The target is a type II secretion system protein GspF domain-containing protein from Chloroflexota: MNEQTHAQLVANQIPEFLHLMEVSLRSGYNVSQCLEIAVKDMSGPMTTEVQLVLAEAKAGVPLLQAFDNWLSRCPSLDLDLTVATIHEQMEAGGNLANKFQFVAQVLPKLKRVG

The starting design is a 66-residue minibinder: MDEEEKKALKKILRLADFLEDDPAEALEKLNEIEKEYNDEMVTELIKVVKQILFDILDELEKLENE

Structure prediction before any mutation:
């Protein structure tokens, strides 16, 4: 009876994705490189979605817009918080790895069933 | 998330830099945000962030006692 949507399956992978992004950023990679690492190191629907983001970025779509497009494809609270974090980083600066680490800690506690 | 919830999230995200440096100040700011926003999702986020802060403080207390 528990059929999960594609969006929910992607949402379930967001904490792992954020942790990997955090580690990759702290190692000195830029965001696009961190996304490439996530595609390589993760599996399942996350890799499909991240590949689409990378393809848009390579085609000249601003990275922020590519993340907004991802949220449109896969609406979920987990991805909504992720994309909002990127918006805040672009507006106010700061340490993106710290923000991703923080959100990755928050998300599992918000999802009581997943 | 609506625009008010996004505003609250931005304030909470700025606290990420304070969590390890000054947990007490972070808690005060979280209480201020909660009062400013009458929103169920914001309240839930703040509950979770407070839980993270209390876990940090509890871990520090354990290190002090060992």
């Amino acid at each position: 009876m528990n059929e999960q949507t594609h969006a929910q399956l992607v949402a379930n992978q967001i904490p792992e994705f954020l942790h990997l992004m955090e580690v990759s950023l702290r190692s000195g990679y830029n965001v696009s490189q961190c996304l490439e690492i996530a595609v390589k190191d993760m599996s399942g629907p996350m890799t499909t979605e991240v590949q689409l983001v990378l393809a848009e970025a390579k085609a000249g779509v601003p990275l922020l817009q590519a993340f907004d497009n991802w949220l449109s494809r896969c609406p979920s609270l987990d991805l909504d918080l992720t994309v909002a974090t990127i918006h805040e980083q672009m507006e106010a600066g700061g340490n993106l790895a710290n923000k991703f680490q923080f959100v990755a800690q928050v998300l599992p506690k918000l999802k009581r069933v997943g | 998330m609506d625009e008010e919830e996004k505003k609250a999230l931005k304030k909470i995200l700025r606290l990420a830099d304070f969590l390890e440096d000054d947990p007490a100040e972070a808690l005060e700011k979280l209480n201020e945000i909660e009062k400013e926003y009458n929103d169920e999702m914001v309240t839930e986020l703040i509950k979770v962030v407070k839980q993270i802060l209390f876990d940090i403080l509890d871990e520090l207390e354990k290190l002090e006692n060992e």

The binder's first and third helices lie against a mostly helical site. The target offers nonpolar surface at Leu77, Leu81, Phe102, Val106 and Leu110, alongside polar Asp80, Glu88, Glu91, Asn98 and Lys109. All structures and outcomes here are computed, not measured. Each variant makes one or more swaps in the incumbent, the best binder so far.

Problem: Binder Glu44 only grazes target Leu110. What does reversing its charge with E44K do?

Solution: The swap is predicted to be neutral, so the starting design stays. Lys44 rests against target Leu110, but the closer contact brings no evident benefit.

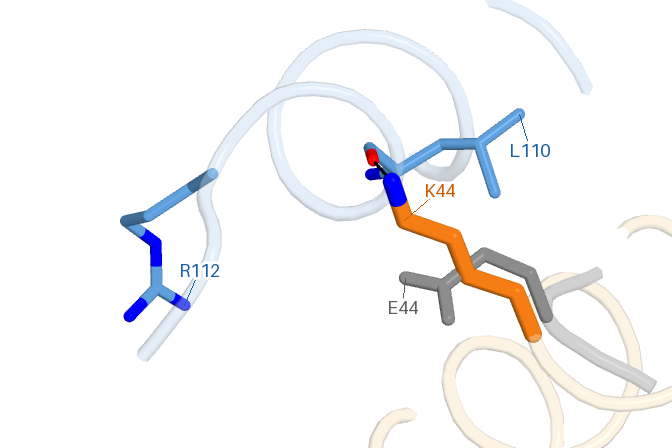
E44K is shown with the old side chain gray, the new one orange, and target Leu110 and Arg112 blue. These views use one predicted model apiece and draw its polar contacts as dashes; the text follows the consensus of the predictions, so the two can differ.

Problem: Binder Val49, in the third helix, leans on target Phe102. How does V49A fare?

Solution: Predicted affinity rises, and this variant becomes the incumbent. Ala49 still meets target Phe102, now joined by binder Ile52, while binder Glu44 hydrogen-bonds to the backbone of target Lys111. A smaller side chain may let the helix settle closer.

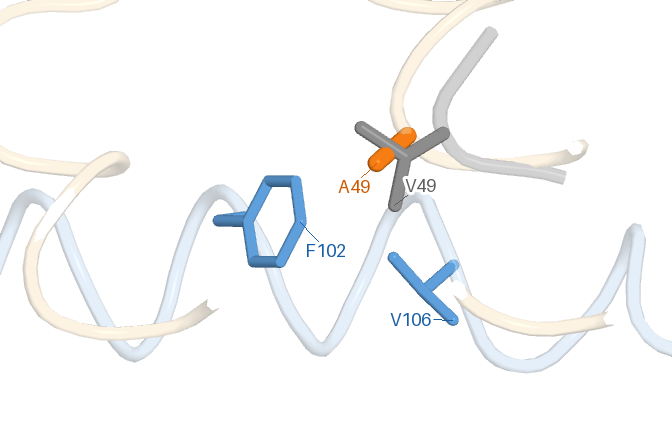
V49A is shown beside target Phe102 and Val106.

Problem: Binder Lys10 touches target Glu88 and pairs with Glu91, while binder Glu44 bonds to target Lys111. Binder Gln51 brushes target Lys109, and binder Asp55 has no steady partner. What follows from K10P/E44I/Q51F/D55S?

Solution: The predicted loss is large, and the incumbent stays. The variant cannot be placed reliably on the target, so no contacts explain it. Proline may disrupt the first helix, though no swap is tested alone.

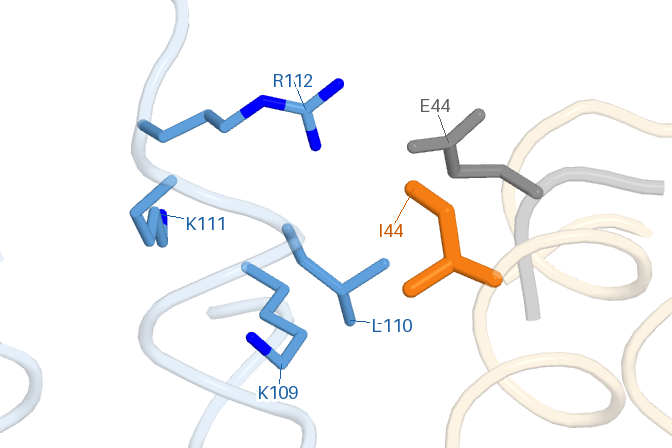
E44I is shown near target Lys109, Leu110, Lys111 and Arg112.

Problem: Binder Arg14, in the first helix, forms a salt bridge with target Glu88. What happens with R14Y?

Solution: It is predicted to be tolerated, without displacing the incumbent. Tyr14 hardly reaches target Glu88, suggesting that the bridge contributes little here.

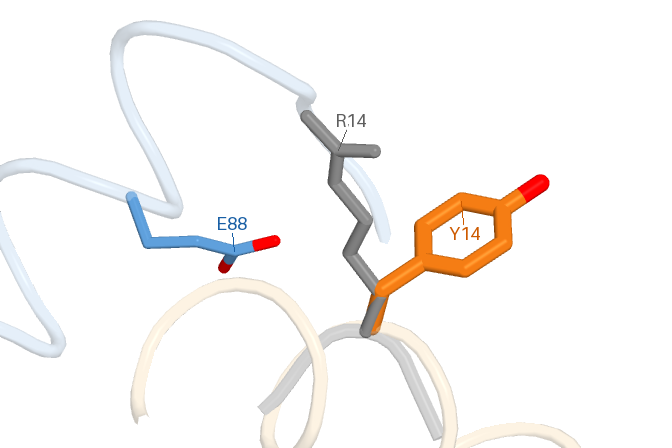
R14Y is shown with target Glu88.

Problem: Binder Leu19 lies against target Phe102. How does shortening it with L19A affect the complex?

Solution: Predicted affinity holds level, and leucine stays. Ala19 has no lasting target contact, so this piece of packing appears dispensable.

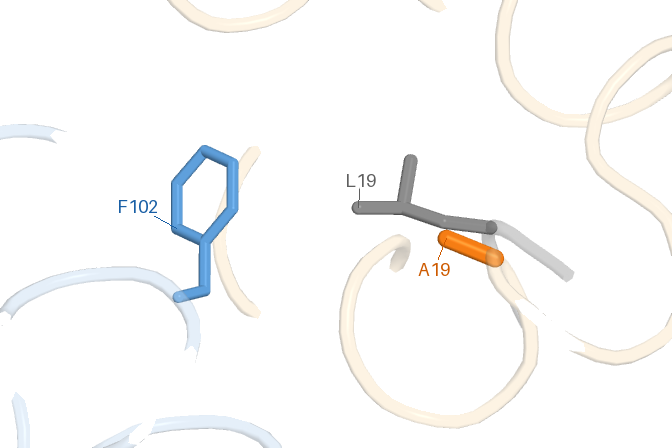
L19A is shown with target Phe102.

Problem: Binder Leu9, in the first helix, contacts target Leu81. What does L9F bring?

Solution: It is predicted to stabilize the complex and is carried forward. Phe9 reaches both Leu81 and Ala84 on the target, and binder Lys6 gains a salt bridge to target Asp80. The ring probably covers this nonpolar patch more fully.

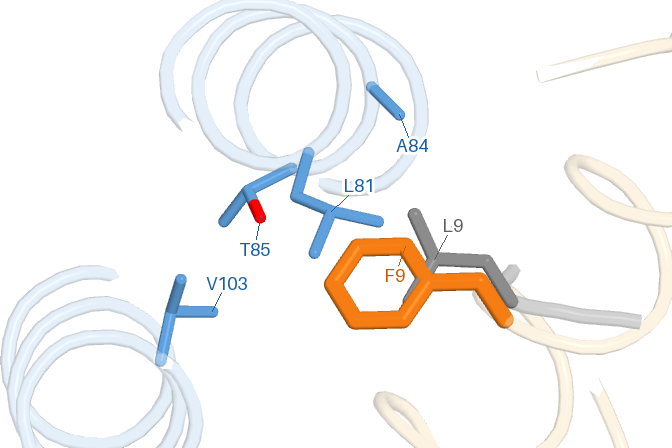
L9F is shown among target Leu81, Ala84, Thr85 and Val103.

Problem: Binder Gln51 makes only glancing contact with target Lys109. Does Q51L matter?

Solution: Little change is predicted, and the swap is set aside. Leu51 finds no steady target partner, so its nonpolar surface probably goes unused.

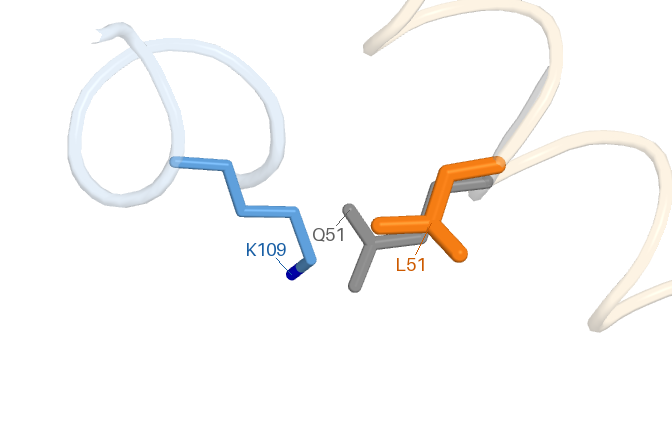
Q51L is shown near target Lys109.

Problem: Binder Phe18, Glu20 and Leu57 lack steady target contacts, and Gln51 skims target Lys109. How does F18I/E20Y/Q51L/L57I compare?

Solution: This variant is expected to be a stronger binder, and all four swaps enter the incumbent. Tyr20 hydrogen-bonds to target Gln101, while the other three make no lasting target contact. Binder Ala16 shifts from target Phe102 to Asn98 and Lys99. The new bond or the shift may help, but the credit belongs to the group.

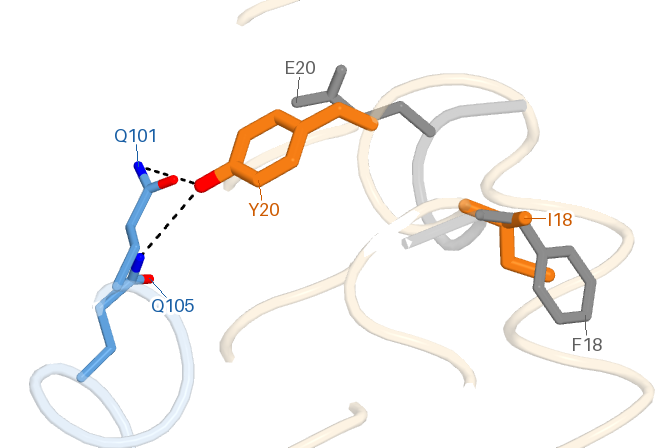
E20Y and F18I are shown with target Gln101 and Gln105.

Problem: In the binder's third helix, Met41 touches target Leu77 and Val113, while Leu53 has no steady target partner. What comes of M41L/L53I?

Solution: The pair is predicted to be advantageous and is kept. Leu41 retains only target Leu77, and Ile53 stays off the interface. Binder Met1 trades target Leu77 for Asp80, binder Lys6 loses its salt bridge, and binder Leu13 leaves target Phe102. These contacts do not readily explain the gain.

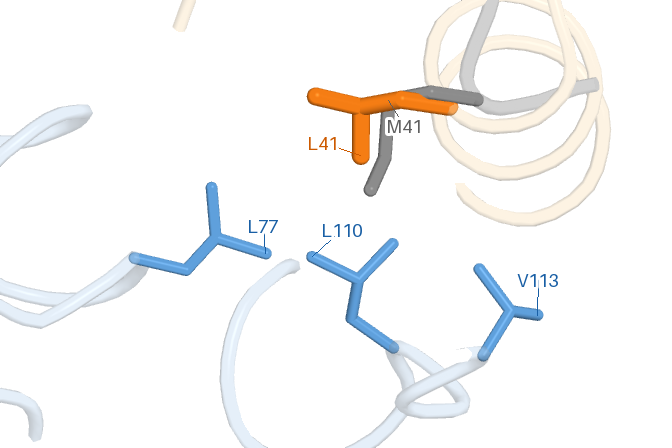
M41L is shown with target Leu77, Leu110 and Val113.

Problem: Binder Arg14 pairs with target Glu88, Asp17 hydrogen-bonds to target Asn98, Leu41 touches target Leu77, and Glu44 engages target Leu110 and Lys111. What does R14H/D17S/L41M/E44K do?

Solution: Predicted affinity falls sharply, and the incumbent stands. Met41 keeps target Leu77, but His14, Ser17 and Lys44 make only faint contacts. Losing the salt bridge and hydrogen bonds of these positions together may be the cause.

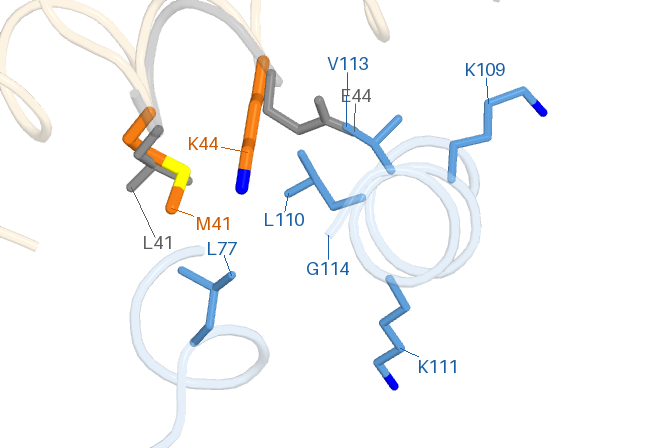
E44K and L41M are shown with target residues including Leu77, Leu110, Lys111 and Val113.

Problem: Binder Arg14 bridges to target Glu88, and binder Ile52 nestles against target Phe102, Gln105 and Val106. How does R14K/I52A fare?

Solution: It is predicted to be severely damaging and is dropped. Lys14 preserves the bridge, whereas Ala52 scarcely reaches the isoleucine's partners. Lost packing is the likely cause, and a new salt bridge from binder Asp55 to target Lys109 does not compensate.

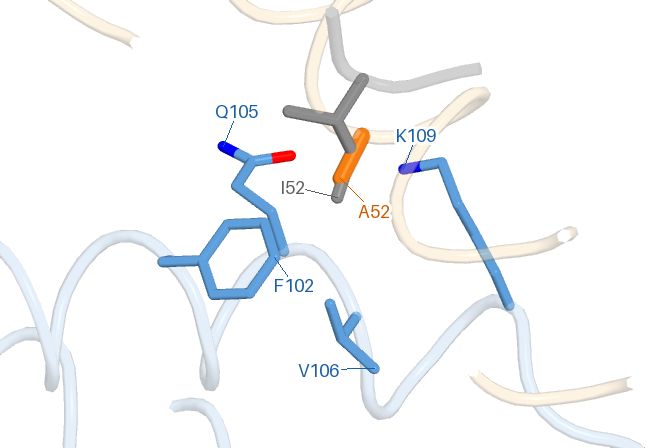
I52A is shown with target Phe102, Gln105, Val106 and Lys109.

Problem: Binder Ala49 sits against target Phe102. What is the effect of A49R?

Solution: The swap is predicted to destabilize the complex greatly, so alanine stays. Arg49 still touches target Phe102, but binder Leu19 loses that ring and binder Ile52 loses target Val106. A long, charged side chain probably crowds this nonpolar region.

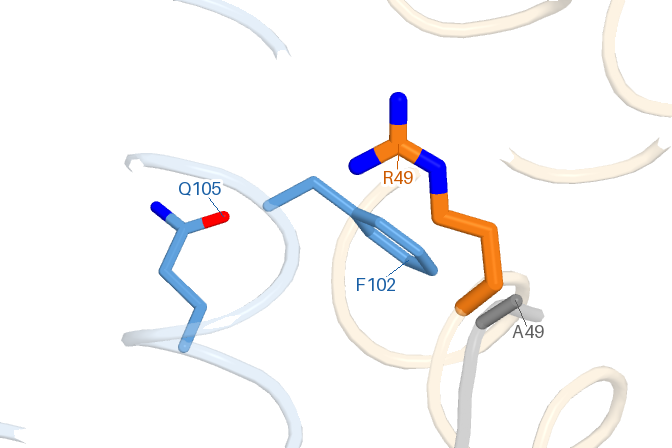
A49R is shown beside target Phe102 and Gln105.

Problem: Binder Leu19 contacts target Phe102, while binder Glu44 lies against target Leu110 and Lys111, bonding to the latter's backbone. What happens with L19K/E44L?

Solution: A weaker binder is expected, and neither swap is kept. Lys19 still meets target Phe102, but binder Ala49 no longer does. Leu44 touches target Leu110, Val113 and Gly114, without the hydrogen bond. Either the missing bond or the charge near the ring could be responsible.

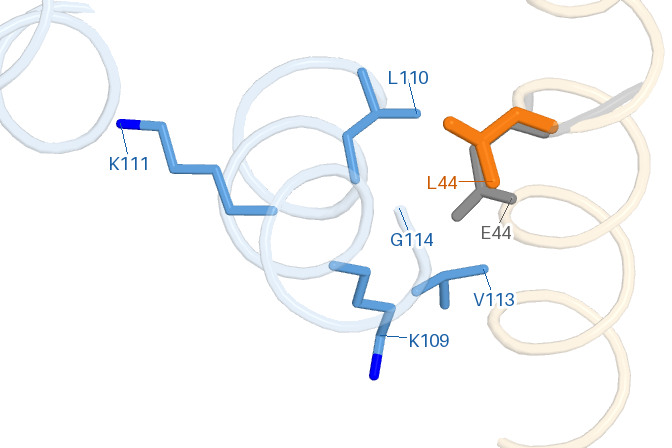
E44L is shown with target residues including Leu110, Lys111, Val113 and Gly114.

Problem: Binder Arg14 still pairs with target Glu88. What does R14K do alone?

Solution: Predicted affinity is essentially unchanged, and arginine stays. Lys14 makes the same salt bridge, which points to I52A as the source of the large loss in R14K/I52A.

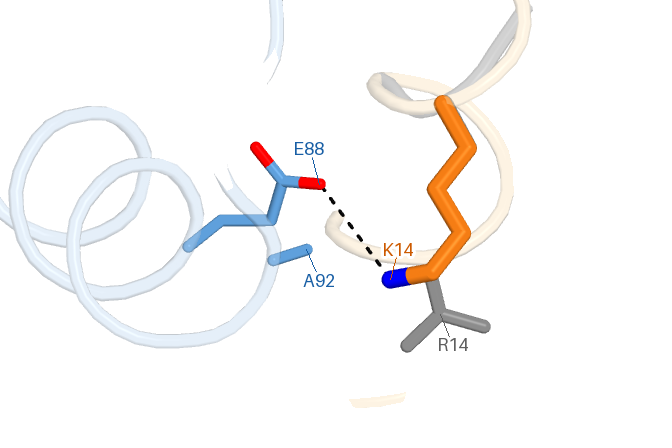
R14K is shown with target Glu88 and Ala92.

Problem: Binder Leu19 and Ala49 touch target Phe102, binder Leu41 meets target Leu77, and binder Val48 contacts target Val106, Lys109 and Leu110. How does L19I/L41K/V48H/A49W compare?

Solution: A large predicted loss leaves the incumbent in place. Ile19 keeps target Phe102, and Trp49 spreads across target Phe102, Val103 and Val106. However, Lys41 loses its contact, His48 shifts to target Leu110 and Val113, and binder Glu44 loses its hydrogen bond. Bulk at positions 48 and 49 may displace the third helix, though the effects are not separated.

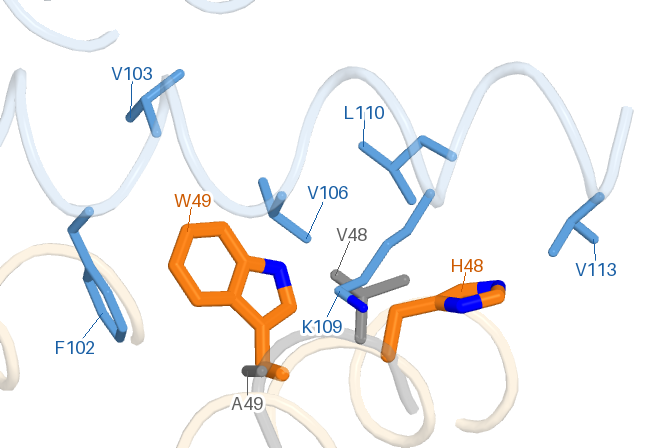
V48H and A49W are shown with target residues including Phe102, Val106 and Leu110.

Problem: Binder Leu13 touches target Thr85 and Glu88, Glu44 bonds to target Lys111, Leu45 meets target Leu110, and Ala49 meets target Phe102. What follows from L13G/E44Q/L45F/A49G?

Solution: This variant is expected to be a much weaker binder and is discarded. Phe45 reaches target Leu81, Phe102, Val106 and Leu110, yet both glycines make only slight contact, and Gln44 lacks the bond to the target backbone. Glycine may both remove packing and loosen the helices, but no single swap can be blamed.

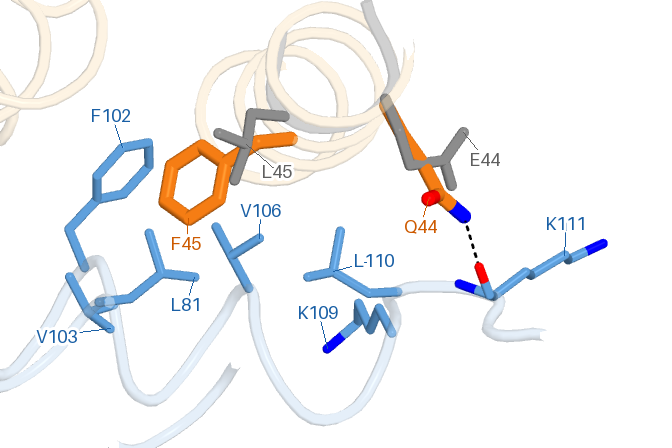
L45F and E44Q are shown with target residues including Leu81, Phe102, Leu110 and Lys111.

Problem: Binder Leu19 rests on target Phe102. What does L19K do by itself?

Solution: Predicted affinity falls, so leucine remains. Lys19 keeps target Phe102 and even hydrogen-bonds to target Gln101. Since alanine is tolerated here in an earlier incumbent, the cost probably comes from placing a charge beside the ring. This swap may also account for the loss with L19K/E44L.

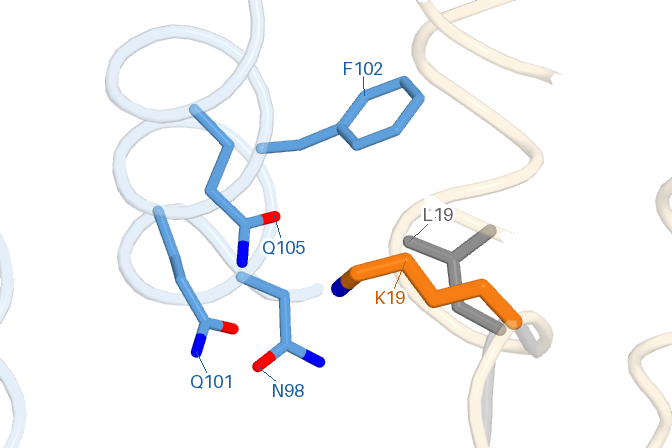
L19K is shown with target Asn98, Gln101, Phe102 and Gln105.

The best design overall carries L9F/F18I/E20Y/M41L/V49A/Q51L/L53I/L57I and is expected to be a much stronger binder than the start: MDEEEKKAFKKILRLADILYDDPAEALEKLNEIEKEYNDELVTELIKVAKLIIFDIIDELEKLENE

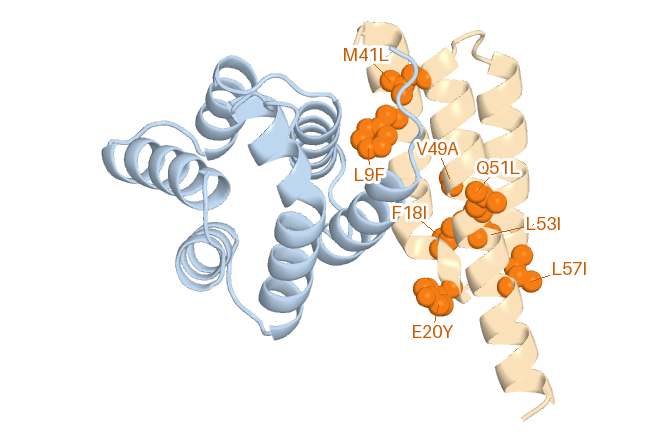
The final complex is shown with the target pale blue, the binder pale orange, and side chains that differ from the start as orange spheres.

The predictions favor a close nonpolar fit around target Phe102, Val106 and Leu110. On the binder, that means small alanine at 49 and full-sized isoleucine at 52, with Ile12, Leu45 and Val48 supplying further packing. Position 19 accepts leucine or alanine, and position 9 prefers phenylalanine to leucine against target Leu81 and Ala84.

Around this core, the favored design keeps polar links from binder Lys10 to target Glu91, Asp17 to target Asn98, and Glu44 to the backbone of target Lys111, although their separate contributions remain untested. Binder position 14 accepts arginine, lysine or tyrosine. Binder Tyr20 arrives in a favorable group, but its hydrogen bond is not a steady feature of the final interface.

The predictions argue against arginine at 49, lysine at 19 and trimming Ile52. Less certainly, they disfavor proline or glycine in the contacting helices, bulky rings at 48 and 49, and removing several polar links at once. Extra contacts at one position are no guarantee of a predicted gain.